Shaping a minibinder against a polyketide cyclase

The binder covers a largely hydrophobic surface on a polyketide cyclase from Actinomycetes. A target helix presents proline, leucine and isoleucine side chains, the loop leading into it adds an isoleucine and a phenylalanine, and nearby strands extend the patch. Two lysines supply positive charge.

Target sequence: MARRSWAAATTSPRSSDTCATTCLPHHEKRGAMPEITTRRTLNVAAQKAWALVSDPSRFAEWNTLHTRWESEPPTSLELGTRVTEVVTIKGVVDRIDFTTTAYDAPRYVQLEGNGSTGSSVQLDFAIDPEGTEACVATLHVVFTSSILFGPLGSIIRKAFRKHLDESLERLNDLLA

Starting binder, 77 residues: DKEKDKQYIAGVYFALQLLRDDLNEKDQKKFAEFLKELSKEFEKIFSKYSSFEERKKYTEEYVEKELEKFLKELKKQ

A model of the two together, with the target as the first chain:
């Protein structure tokens, strides 16, 4: 049975192109939650991309969801790190208390947090090398809330996808 | 209880407001009227039903129905 270690693209011993995008410990949870994955090839070495995405003090440079940290952020997201982020999604502001729940530098980090409205958020950042001068960046979001029903789920998924795609564009432009 | 109601309603409005920024100026005005009508119905639901589970159930049914109608009307234009 596949272990969850796969959810981290970091456990694959082969070249990074064999990773499934959102495989994760479960095919069991049906249907309530928007789950969004976006990915983009970056024309920079993986180490350079990782240094940027894994440093919370640099989130403002590329992450369009990010407004500010509630206090001085650390420079890394090692396992167990706790941070409180003020985020803005299409003009709507929320505060999320995050904890790093998986950390496998220089490839993968997972944060889990709770928003002020009782929702929960899981964020995954992964960097997969493609040779020495390029990599694939993957952003994955799971948003859990009891208010996700009917068309609201689609609205939330669309808003997150737009922000994640824009964030990857800015990341690419910044590193170019 | 009262805290559950506040948290739930805030979440519903949060999700609805995410739609707003995708609308042009004319449709944003229609959306504001739509929200006013939703708020009136929320007050009725919250005065009529005594349990949180009932209030949540009828709120969800109402929002789903009316939002689908609203979205259909926008597409006709």

At the start, binder helix 1 makes most of the contacts: Phe14 rests on target Val92, Ala15 and Leu18 meet target Ile156, and Asp22 forms a salt bridge with target Lys158. Binder helix 3 covers target Phe149 and Pro151. All structures and effects here are computed, not measured, and come from a model that predicts and scores the interface. Each variant is made from the best design so far, called the template.

E68D leaves predicted affinity about the same. Glutamate and the shorter aspartate both only graze target Pro151 from helix 3, and the charge is unchanged. The starting design remains the template.

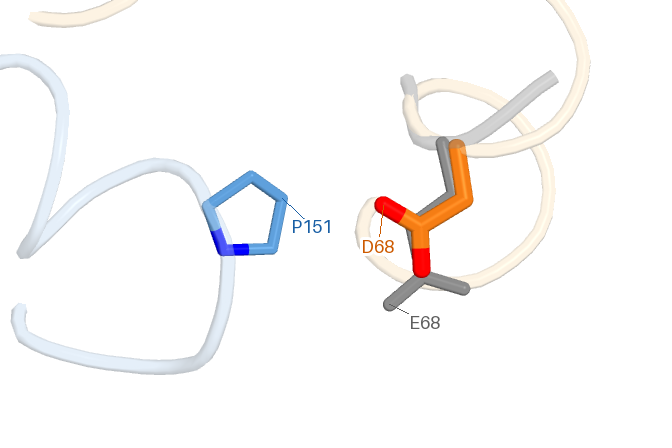
E68D beside target Pro151, with the old side chain gray, the new one orange and target residues blue. These views use one predicted model apiece and draw its polar contacts as dashes; the discussion ignores those that don't recur across predictions.

V12I is superior by the score. In helix 1, Val12 only brushes target Ile147, whereas Ile12 packs against target Phe149. The extra carbon probably lets it reach the aromatic ring. Binder Leu71 also gains contact with target Pro151, and this variant becomes the template.

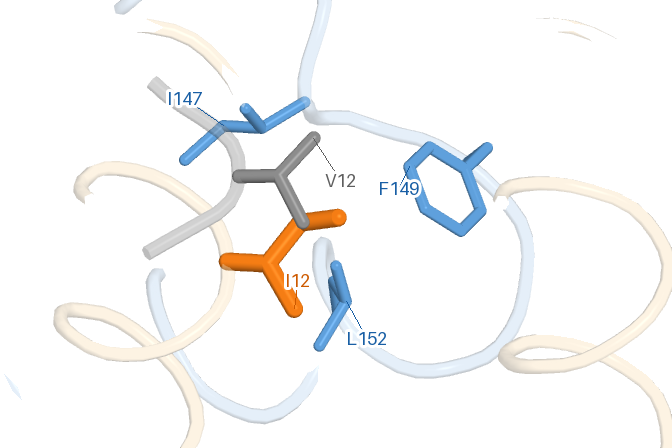
V12I with target Ile147, Phe149 and Leu152.

With E60K/E68N, predicted affinity rises. Both helix 3 positions keep their target partners, Phe149 for residue 60 and Pro151 for residue 68, while binder Tyr8 gains target Ser146 and binder Glu64 gains target Phe149. Less negative charge may suit this nonpolar stretch, but neither mutation can be credited alone. Both are carried forward.

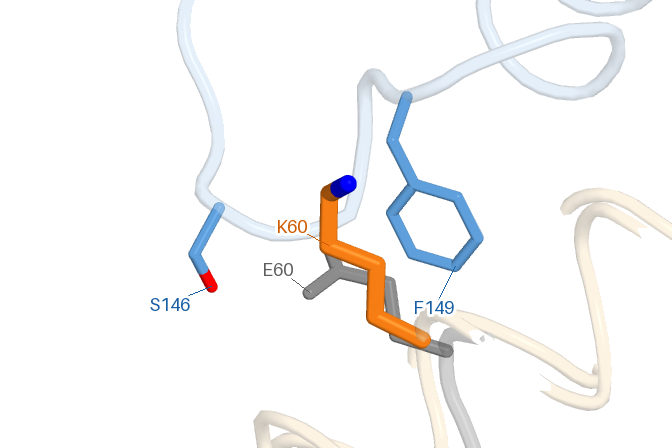
E60K with target Ser146 and Phe149.

Y8F scores about level with the template and is not kept. Without its hydroxyl, this helix 1 ring still lies against target Ser146 and Ile147, and it also reaches Phe149. The hydroxyl appears dispensable, and the added contact brings no evident benefit.

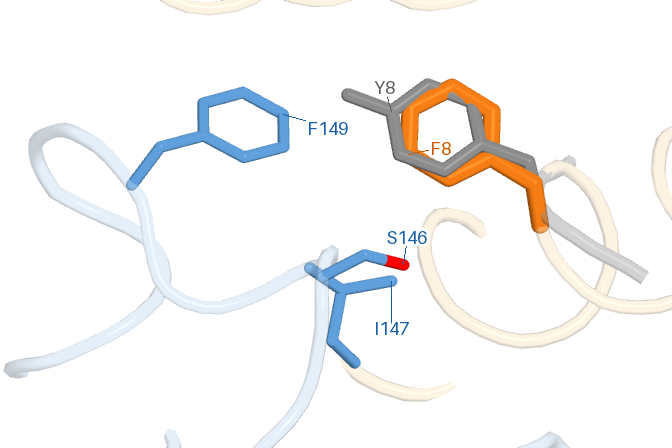
Y8F with target Ser146, Ile147 and Phe149.

L67V is about as likely to bind, by the model. In helix 3, Leu67 touches target Pro151 and Leu152, while the shorter valine keeps only Pro151. Binder Val63 picks up Leu152, which may compensate, although binder Leu18 and Leu71 lose target Lys90 and Pro151, respectively. The template keeps leucine.

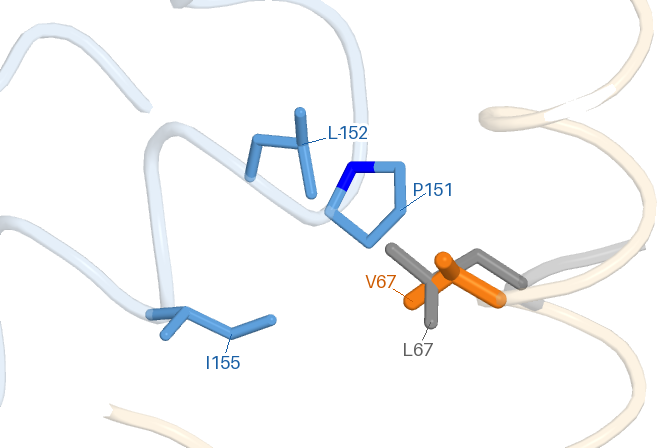
L67V with target Pro151, Leu152 and Ile155.

K36E has little effect on predicted affinity and is set aside. This helix 2 position has no stable contact with the target in either form, which probably explains why reversing its charge is tolerated.

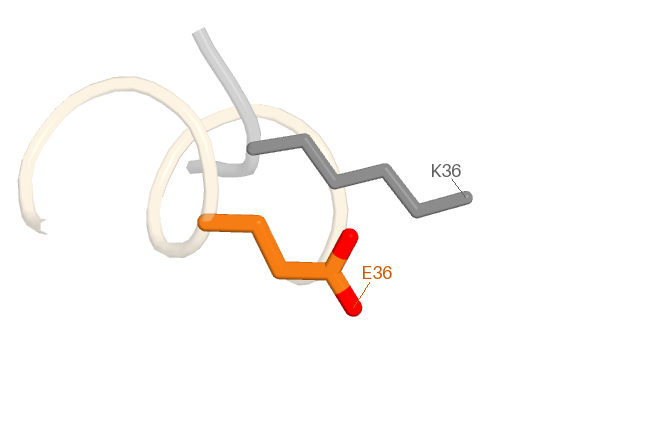
K36E, with no target residue near enough to draw.

For L67V/L74V, the score is essentially unchanged. Again Val67 gives up target Leu152, binder Val63 takes it over, and binder Leu71 leaves target Pro151. Residue 74, farther along helix 3, makes no lasting target contact as leucine or valine. Neither mutation is retained.

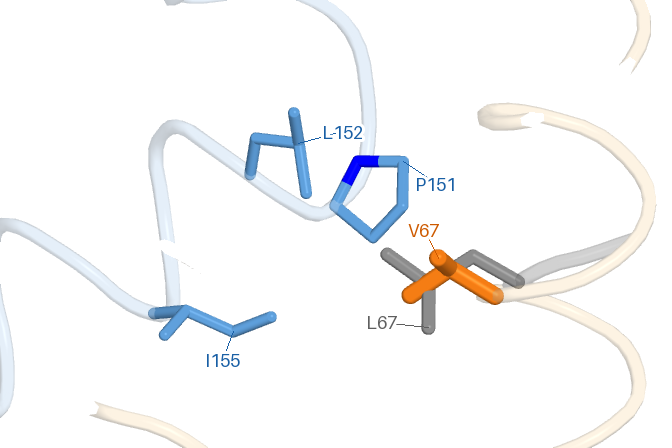
L67V in the double variant, with target Pro151, Leu152 and Ile155.

Q17R is expected to leave affinity much as it is. Either side chain lies against target Val92 from helix 1, so the added charge finds no new partner. The salt bridge from binder Asp22 to target Lys158 disappears without a clear net cost. The template stands.

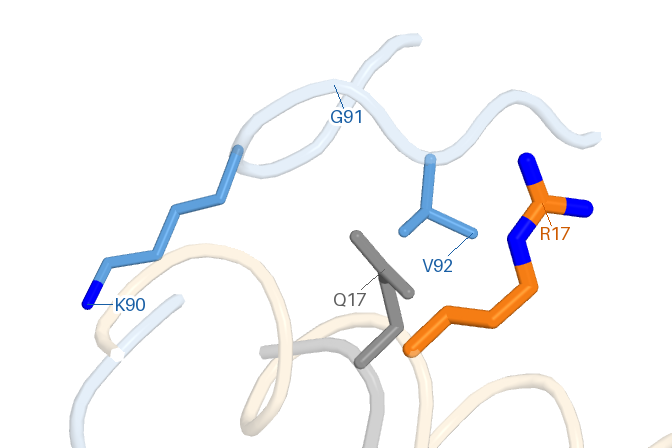
Q17R with target Lys90, Gly91 and Val92.

A15T/L67W is far less likely to bind, by the model, and is discarded. In the template, Ala15 of helix 1 sits against target Leu152 and Ile156, and Leu67 of helix 3 against target Pro151 and Leu152. The variant cannot be placed reliably on the target, so its contacts are unknown. Crowding around Leu152 by larger side chains is plausible, but either mutation, or both, could be responsible.

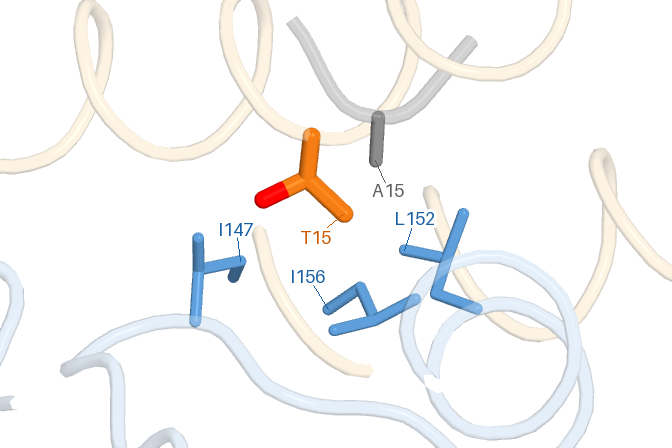
A15T with target Ile147, Leu152 and Ile156.

With V63F, predicted affinity falls sharply. Val63 in helix 3 meets target Phe149, but the phenylalanine contacts target Leu152 instead. Helix 1 suffers too: binder Tyr8, Ile12 and Ala15 lose target Ser146, Phe149 and Ile156, respectively. The bulky ring seems to disturb how both helices sit, and valine stays.

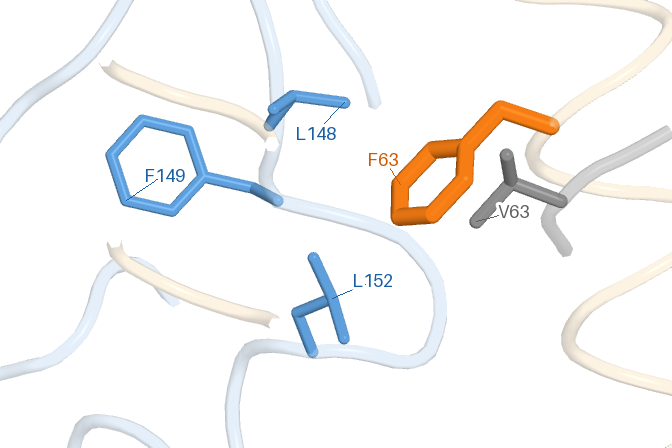
V63F with target Leu148, Phe149 and Leu152.

E64Y is inferior by the score and is dropped. Glu64 in helix 3 lies along target Phe149 and Gly150. Tyrosine keeps only Phe149, and binder Ile12 loses its own contact with that ring. An aromatic group here may disrupt existing packing around the target loop.

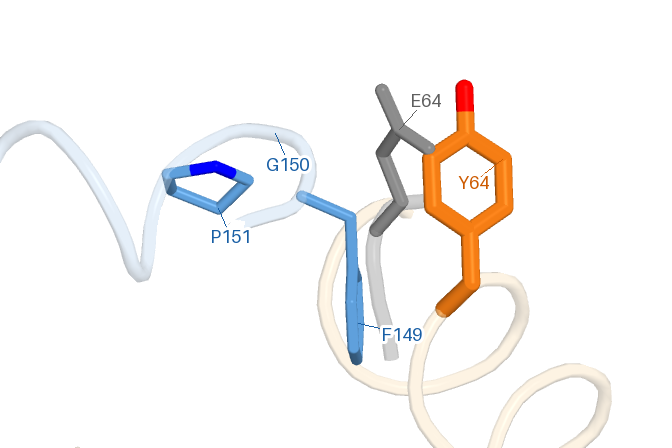
E64Y with target Phe149, Gly150 and Pro151.

F14M is expected to enhance affinity greatly. Phe14 in helix 1 touches target Ile89 and Val92; methionine keeps both and adds target Lys90, which binder Gln17 now reaches as well. A flexible nonpolar chain probably follows this surface better than a rigid ring. The gain comes even though binder Ile12, Ala15 and Leu18 lose target Ile147, Leu152 and Ile156, respectively. This variant is the new template.

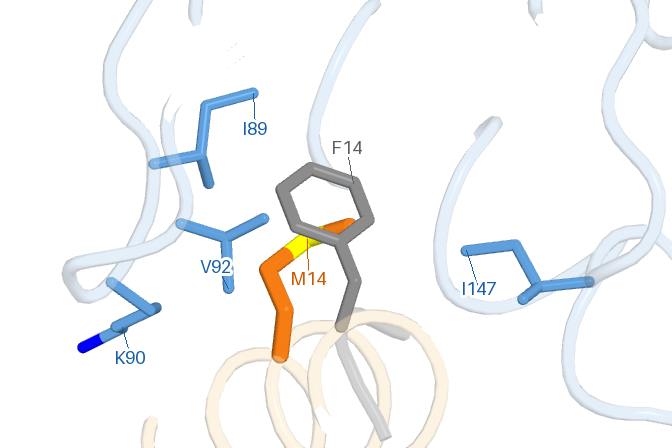
F14M with target Ile89, Lys90, Val92 and Ile147.

E64T/N68D makes little difference to the score, so the template is unchanged. On helix 3, residue 64 trades target Phe149 and Gly150 for Pro151, and residue 68 stays against Pro151. Binder Ala15 and Leu16 gain target Leu152. Taken together, these small polar replacements appear to rearrange the packing without improving it.

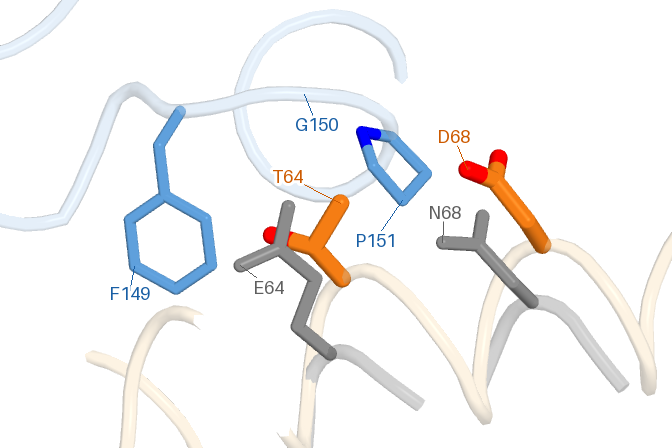
E64T/N68D with target Phe149, Gly150 and Pro151.

Q7L is expected to reduce affinity and is not adopted. Gln7, early in helix 1, only skims target Ser116 and Thr117. Leucine makes fuller contact with Thr117, but the binder shifts on the target. A polar side chain may be the better neighbor for this hydroxyl-bearing loop.

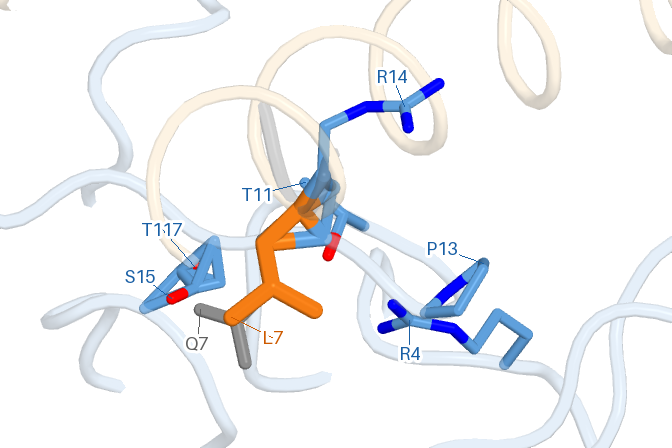
Q7L, with the old binder laid onto the new pose, near target Arg4, Thr11, Pro13, Arg14, Ser15 and Thr117.

I12L is far inferior by the score. In the current template, Ile12 contacts target Phe149 and Leu152, whereas leucine contacts Ile147 and Phe149. Along helix 1, Ala15 and Leu18 gain target Leu152 and Ile155, respectively, but Met14 loses target Ile89 and Lys90, and Gln17 also loses Lys90. Since the two isomers are equal in size, the branch position likely affects how the helix sits. Isoleucine stays.

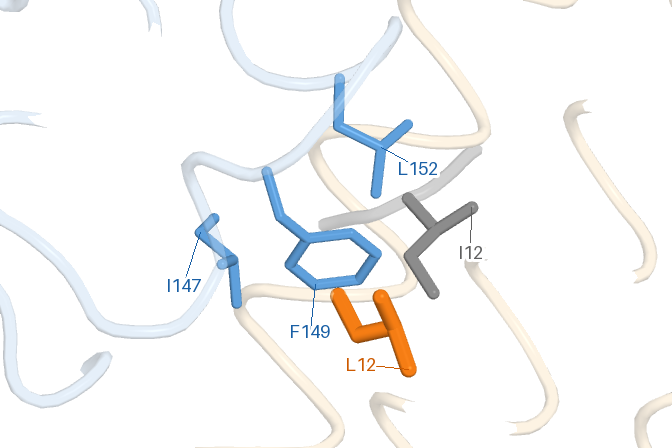
I12L with target Ile147, Phe149 and Leu152.

M14Q makes binding much less likely, by the model. Glutamine keeps target Val92 and forms a hydrogen bond to target Thr117, but gives up Ile89 and Lys90. Binder Gln17 and Leu18 also leave Lys90, and binder Asp21 loses its salt bridge to it. New packing by binder Ile12, Leu16 and Leu18 does not make up the difference. Glutamine resembles methionine in length and flexibility, so nonpolar character seems necessary too. The template keeps methionine.

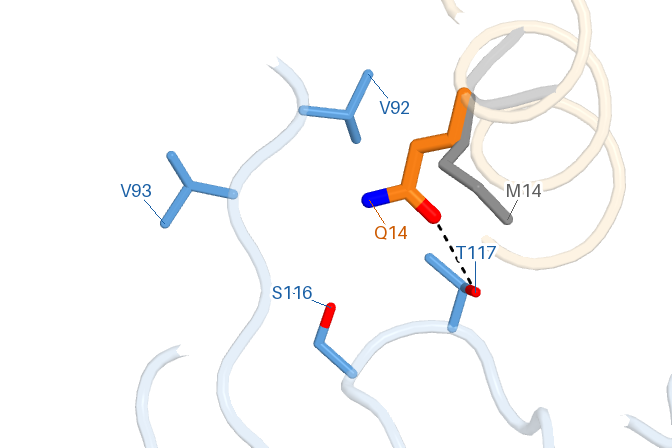
M14Q, with the old binder laid onto the new pose, near target Val92, Val93, Ser116 and Thr117.

The best design overall is V12I/F14M/E60K/E68N. It is far superior to the start by the score, and its interface is predicted with confidence.

Final sequence: DKEKDKQYIAGIYMALQLLRDDLNEKDQKKFAEFLKELSKEFEKIFSKYSSFEERKKYTKEYVEKELNKFLKELKKQ

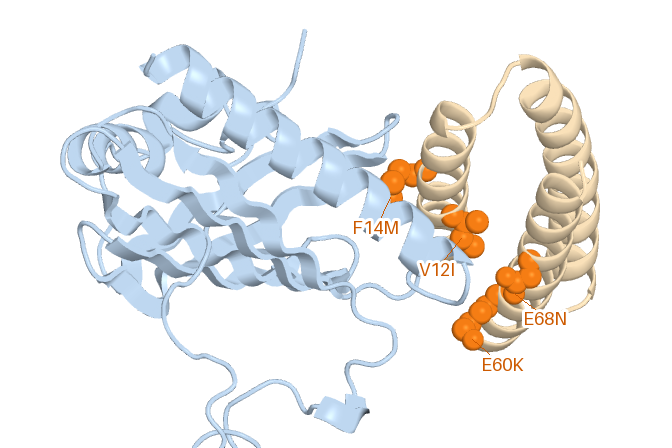
The final complex, with the target pale blue, the binder pale orange and the side chains that differ from the start as orange spheres.

The predictions favor a binder whose first helix carries the interface with closely fitted nonpolar side chains. Position 14 does best with flexible, hydrophobic methionine against target Ile89, Lys90 and Val92, and position 12 with isoleucine against target Phe149 and Leu152. Either tyrosine or phenylalanine serves at position 8. Binder Ala15, Leu18 and Leu19 continue the packing, while Asp21 and Asp22 pair with target Lys90 and Lys158, though the latter bridge appears dispensable.

On helix 3, the predictions favor compact valine at 63, leucine or valine at 67, and Lys60 with Asn68 over the two glutamates. They argue against phenylalanine at 63, tyrosine at 64, enlarging 15 and 67 together, leucine at 7 or 12, and polar glutamine at 14. Around target Phe149 and Leu152 especially, the modelled interface favors a matching shape over added hydrophobic bulk.